How do you get a grip on a surface where greasy side chains lie among acidic ones? A binder has to cover the nonpolar groups without stranding the charges away from water. That is the problem at this largely helical site on a DUF3052 domain-containing protein from Actinomycetes, and our binder is a nanobody.

The target sequence: MPRTIAEKLQIRPNTEVLFGPSTPEQRALLDPLPEGVILVDGIDRDTSDVAVMFARNRDELDALLIGTFPLFTTPKAIWIGYPKGNKADINRDSIWERAEEVGWTLNGNVSLSDTWSSVRLKRQD

The starting nanobody: QLQLVESGGGLVQAGGSMRLSCAASRNIDRYLVGWHRQAPGKQRELVAKIVLELIYYADSVKGRFTISRDNTKNTVYLQMNSLKVEDTAVYYCAARSMRTLEEYWGQGTQVTVSS

Every structure and outcome here is a computational prediction, and none comes from the bench. Numbering runs sequentially along each chain, without an antibody scheme.

## Mutant 1

We begin with L to V at position 54, in CDR2, and computed binding goes down. The leucine rests against the target's P21, I43 and M53. Valine may be too short to do the same, but the mutant cannot be placed reliably, so that is only an inference. The start remains the running best.

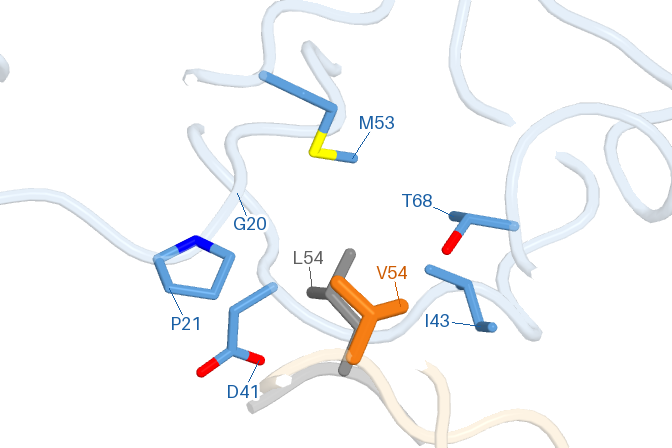
L to V at position 54, overlaid on the earlier pose, with the old side chain gray, the new one orange, and target residues including P21, I43 and M53 blue. Each close-up shows one of several predicted models, with close polar atoms joined by dashes; the discussion ignores those that don't recur across predictions.

## Mutant 2

Now take L to V at position 32, in CDR1: a large predicted gain. Leucine touches the target's A63 and I66, whereas valine sits over I66 and G67. The binder's Y56 also gains a hydrogen bond to target T68. Perhaps the shorter side chain lets the nanobody settle better against the helix. We carry V32 forward.

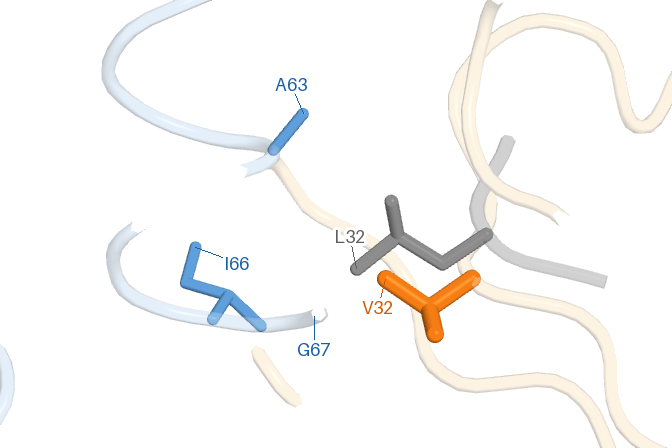
L to V at position 32, beside target A63, I66 and G67.

## Mutant 3

Together, L to Y at position 54, I to T at position 55 and M to L at position 98 are predicted to weaken binding. The tyrosine makes hydrogen bonds to target E60 and the backbone of target F54, while position 55 still has no steady partner. In CDR3, position 98 loses its backbone hydrogen bond to target R98. We cannot apportion the loss, and keep none of these substitutions.

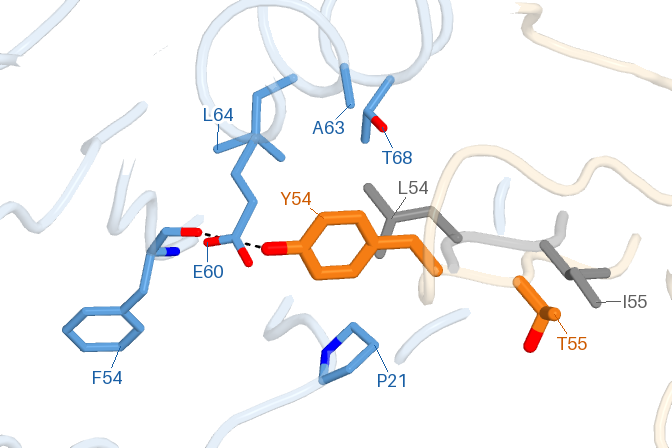
L to Y at position 54 and I to T at position 55, with target P21, F54 and E60.

## Mutant 4

With M to Y at position 98, the modelled interface deteriorates sharply. Methionine lies against target D62 and I66, its backbone bonded to target R98. A rigid ring may not fit where that flexible chain does, though there is no trustworthy pose to confirm it.

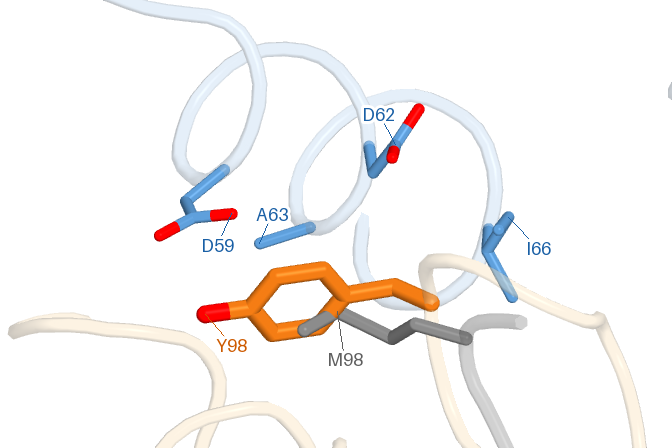
M to Y at position 98, near target D62, A63 and I66.

## Mutant 5

Next come R to T at position 30, Y to W at position 56 and L to M at position 101. Predicted binding is much weaker. In the running best, R30 forms a salt bridge with target D59, Y56 bonds to target T68, and L101 covers target I66 and V102. Threonine cannot supply that positive charge, but with every CDR altered and the placement uncertain, no single cause can be assigned.

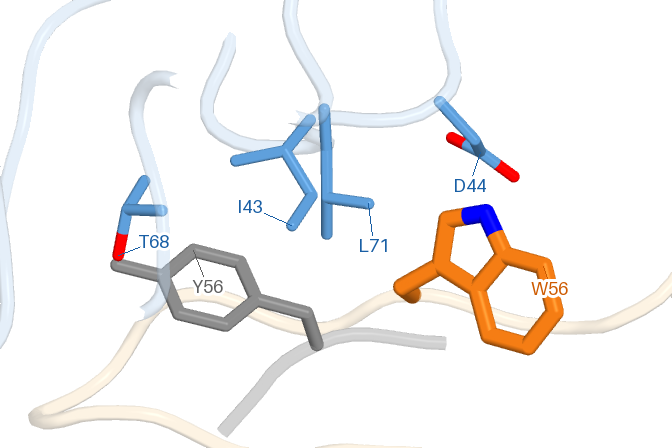
Y to W at position 56, with target I43, D44, T68 and L71.

## Mutant 6

For K to S at position 49, in CDR2, computed binding goes up a great deal. Lysine touches target L71 and donates a hydrogen bond to the backbone of target G67; serine only grazes L71. Meanwhile the binder's V51 settles onto G67, although its Y56 lets go of target T68. Plausibly, fitting a long, charged chain here costs more than its contacts repay. S49 joins the running best.

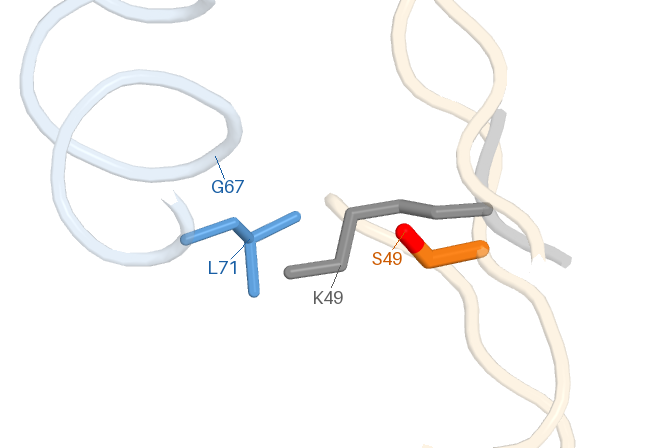
K to S at position 49, beside target G67 and L71.

## Mutant 7

What about S to I at position 49? That is a predicted loss. Isoleucine only brushes target G67 and L71, and the pose shifts, separating the binder's V51, L52 and L54 from target G67, A63 and P21, respectively. Bulk here seems to unseat the rest of CDR2, so serine stays.

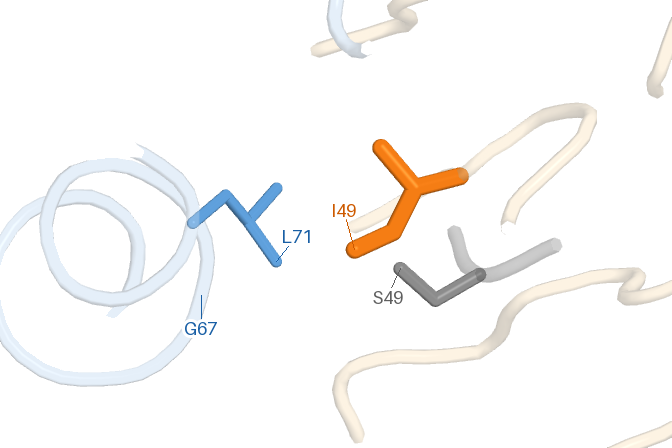
S to I at position 49, beside target G67 and L71.

## Mutant 8

Combine Y to W at position 56, Y to T at position 57 and R to K at position 96, and the modelled interface improves. Tryptophan offers a broader ring to the same target residues, I43, D44 and L71. The backbone of T57 hydrogen-bonds to target D44, and K96, in CDR3, leans on target I66, which arginine hardly touched. The binder's framework K62 also bonds to the backbone of D44. Credit belongs to the group, and all three substitutions enter the running best.

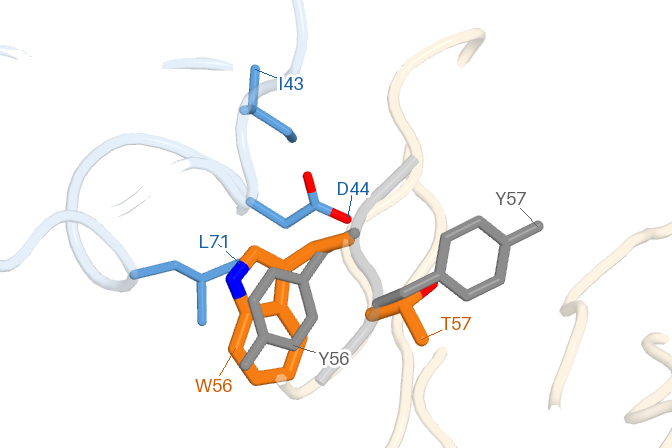
Y to W at position 56 and Y to T at position 57, with target I43, D44 and L71.

## Mutant 9

Changing L to S at position 54 is predicted to weaken binding. By now the leucine nestles among target P21, I43, M53 and T68, whereas serine scarcely reaches I43. A small, polar group probably leaves this mostly nonpolar hollow unfilled.

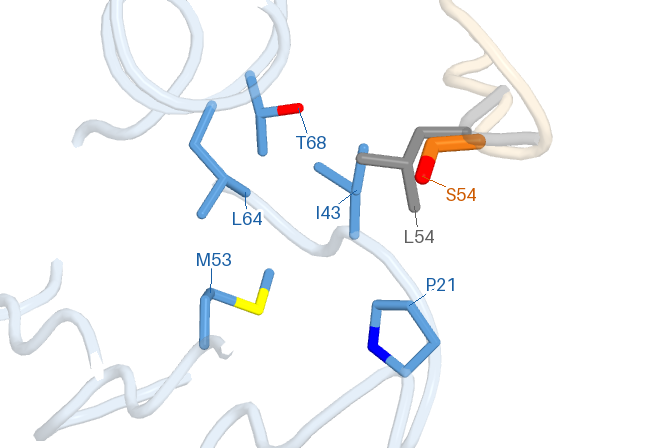
L to S at position 54, among target P21, I43, M53 and T68.

## Mutant 10

With I to V at position 55, computed binding is about the same. Either side chain merely skims target I43, so the missing methyl group presumably has little work to do. The running best keeps isoleucine.

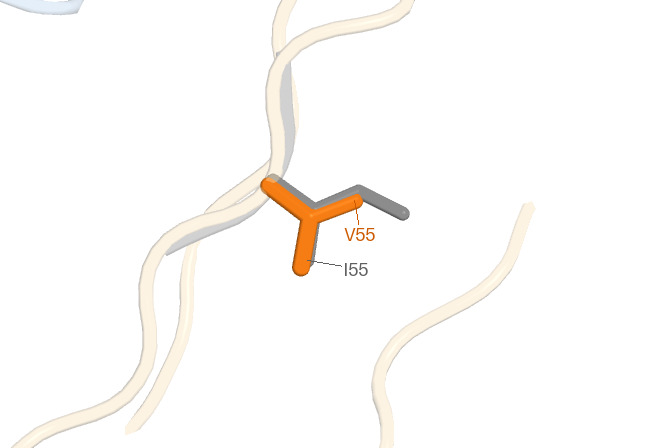
I to V at position 55, with no target residue near enough to draw.

## Mutant 11

Here we have V to D at position 32, L to V at position 54 and I to V at position 55, for a large predicted loss. Aspartate largely withdraws from target I66 and G67, and V54 retains only target I43. Since the substitution at 55 is neutral alone, the likelier causes are a charge facing a nonpolar patch and an underfilled hollow.

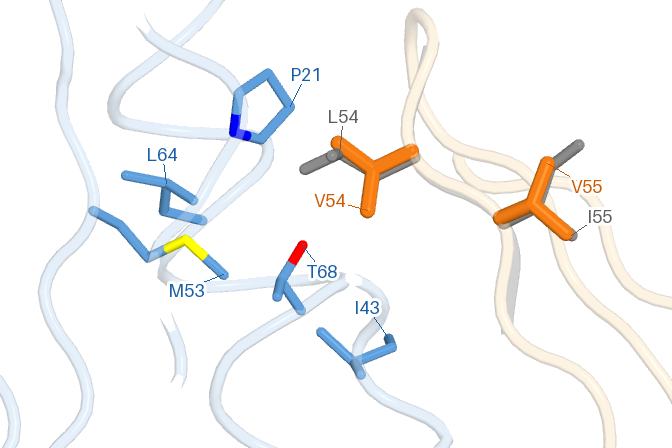
L to V at position 54 and I to V at position 55, with target P21, I43 and M53.

## Mutant 12

Try L to F at position 54, and predicted binding is weaker. The ring keeps target P21 but trades I43, M53 and T68 for E60, A63 and L64. Both side chains are hydrophobic, so shape appears to matter as well as greasiness.

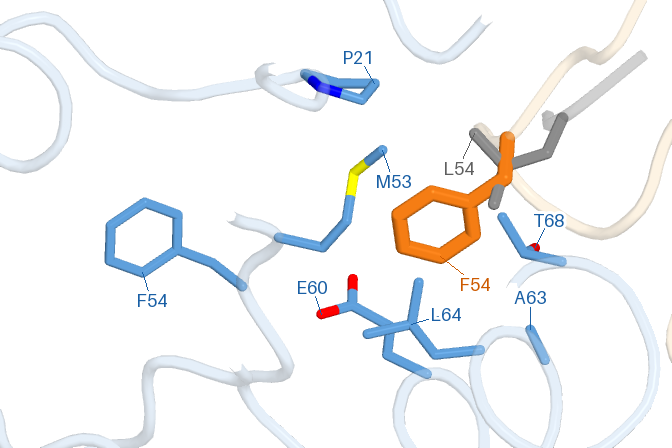
L to F at position 54, near target P21, E60, A63 and L64.

## Mutant 13

For L to Y at position 54, computed binding goes down. Like phenylalanine, tyrosine meets target P21, A63 and L64 and leaves I43, M53 and T68 behind. That suggests a flat ring cannot take leucine's place.

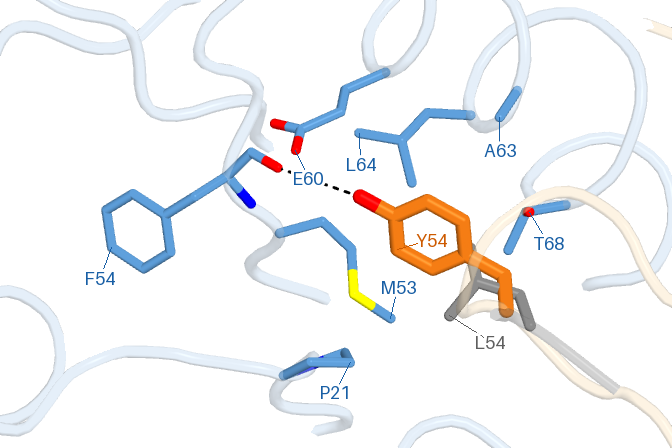
L to Y at position 54, near target P21, A63 and L64.

## Mutant 14

This mutant carries L to M at position 54, T to V at position 57 and L to H at position 101. The modelled interface deteriorates badly. Methionine touches target P21 and L64, missing leucine's other partners, and position 57 loses its backbone bond to target D44. Histidine still meets target I66 and V102, but brings polar atoms to greasy neighbours. Any of these could contribute.

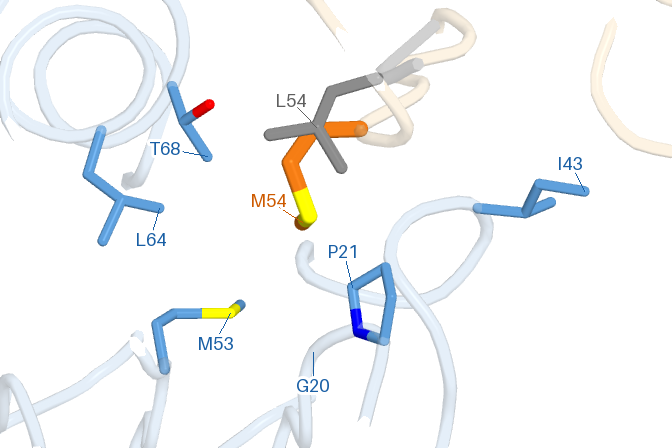
L to M at position 54, with target P21, I43, M53 and L64.

## Mutant 15

In CDR3, R to G at position 99 leaves predicted binding essentially unchanged. The arginine makes only glancing contact with target R98. Glycine bonds to it through the backbone, while the binder's R30 loses some contact with target D59. The side chain at 99 looks dispensable, but the running best stays as it is.

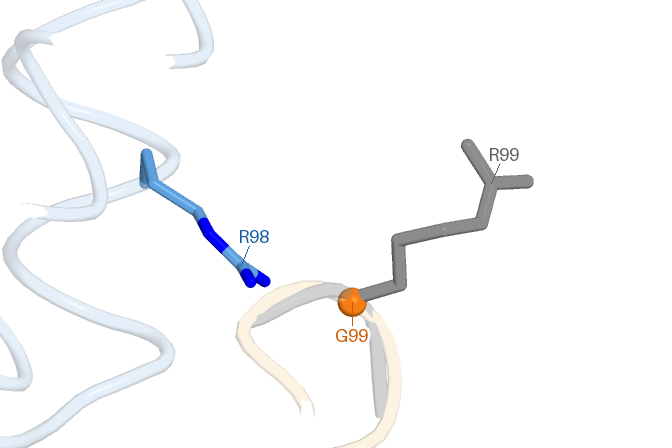
R to G at position 99, beside target R98.

## Mutant 16

Changing S to V at position 49 gives a predicted loss. Valine presses more closely on target L71, yet the binder's T57 loses its backbone bond to target D44. Lysine, isoleucine and valine all trail serine, consistent with a position that needs something small.

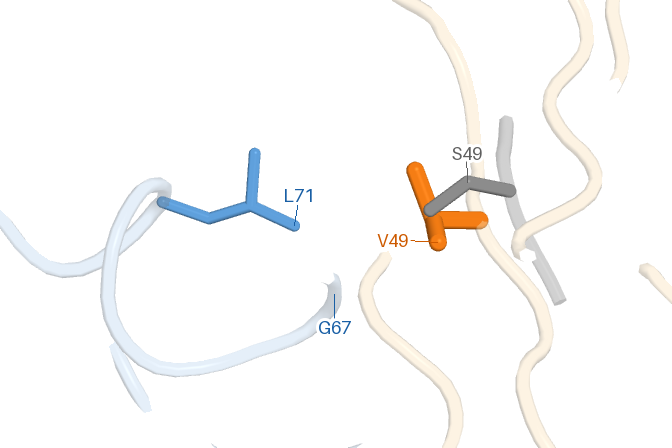
S to V at position 49, beside target G67 and L71.

## Mutant 17

Now put V to H at position 51 together with L to Y at positions 52 and 54. Computed binding goes down steeply. Beforehand, V51 lies against target A63 and G67, L52 against target D59, E60 and A63, and L54 in its hollow. Three rings might crowd this close-fitting stretch, but the mutant has no dependable pose from which to read contacts.

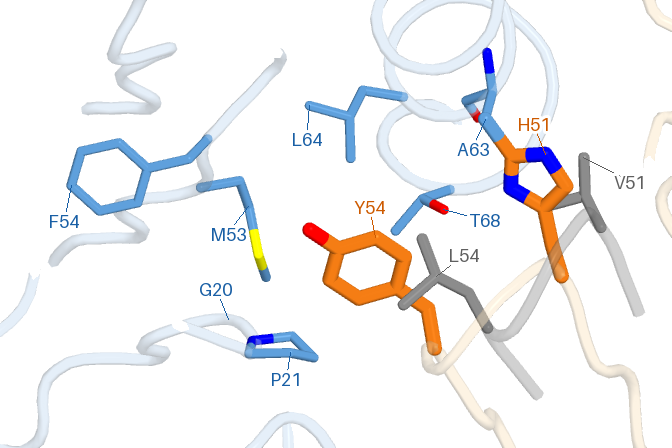
L to Y at position 54 and V to H at position 51, with target P21, M53, A63 and T68.

## Mutant 18

With T to Y at position 57, there is no appreciable predicted change. Both residues bond to target D44 through the backbone, which may explain the tolerance. This also hints that mutant 8 owes its gain more to its other substitutions. We keep threonine.

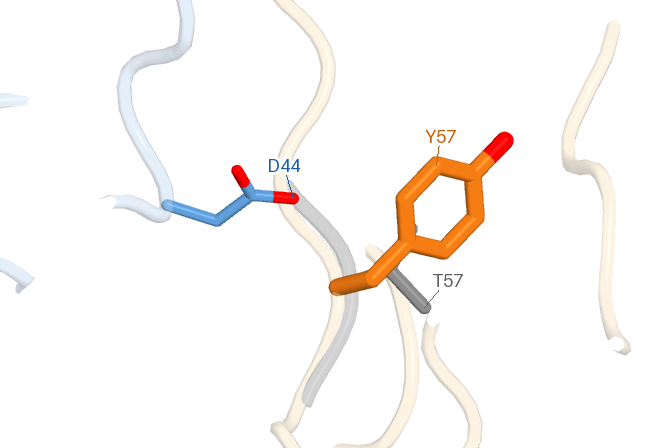
T to Y at position 57, beside target D44.

## Mutant 19

Take L to N at position 54: predicted binding is weaker. Asparagine forms a hydrogen bond to target T68 but gives up leucine's snug fit against P21, I43 and M53. The two side chains have similar outlines, so polarity is the likely problem.

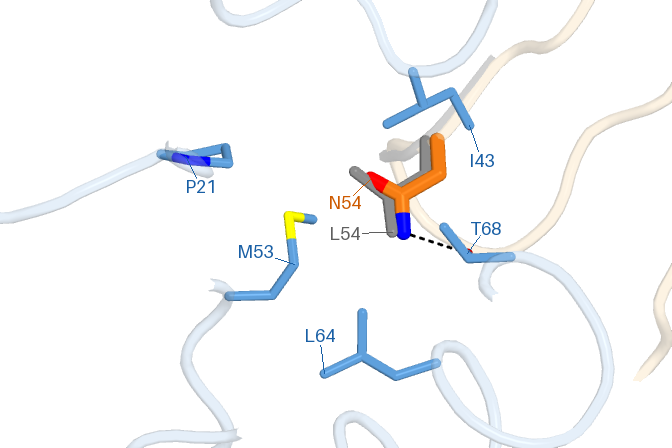
L to N at position 54, among target P21, I43, M53 and T68.

## What the predictions favor

The overall best is mutant 8, with V32, S49, W56, T57 and K96. Its interface is confidently modelled, and its predicted binding is much stronger than the start's.

Its sequence: QLQLVESGGGLVQAGGSMRLSCAASRNIDRYVVGWHRQAPGKQRELVASIVLELIWTADSVKGRFTISRDNTKNTVYLQMNSLKVEDTAVYYCAAKSMRTLEEYWGQGTQVTVSS

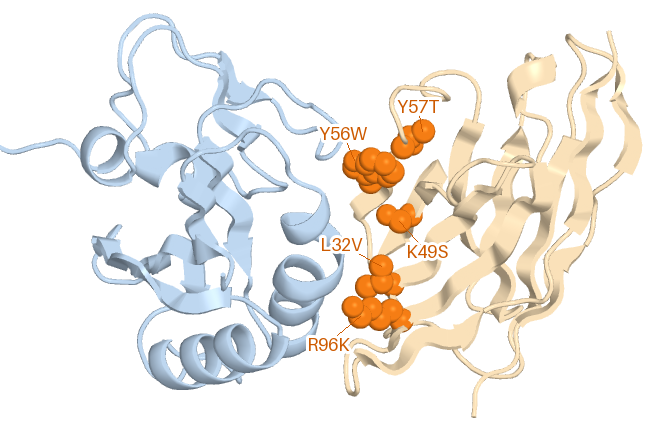
The final complex, with the target pale blue, the binder pale orange, and side chains that differ from the start as orange spheres.

So what does this target want? The predictions favor a closely fitted nonpolar centre. Binder position 54 prefers leucine against target P21, I43, M53 and T68. Beside the helix carrying target G67, compact residues do best, with valine at 32 and serine at 49 giving the largest predicted gains.

Around these, the favored binder has hydrophobic V51, L52 and L101, an aromatic ring at 56 and flexible M98, with K96 lying along target I66. Its R30 and K62 meet the target's acidic D59 and D44. Of these positions, only 98 is varied alone, so the other preferences are less certain. Binder positions 55, 57 and 99 tolerate the single substitutions tried.

The predictions argue against bulk at 49, tyrosine at 98, and shorter, polar or aromatic residues at 54. More tentatively, they discourage a charge at 32 or rings crowded into 51 and 52.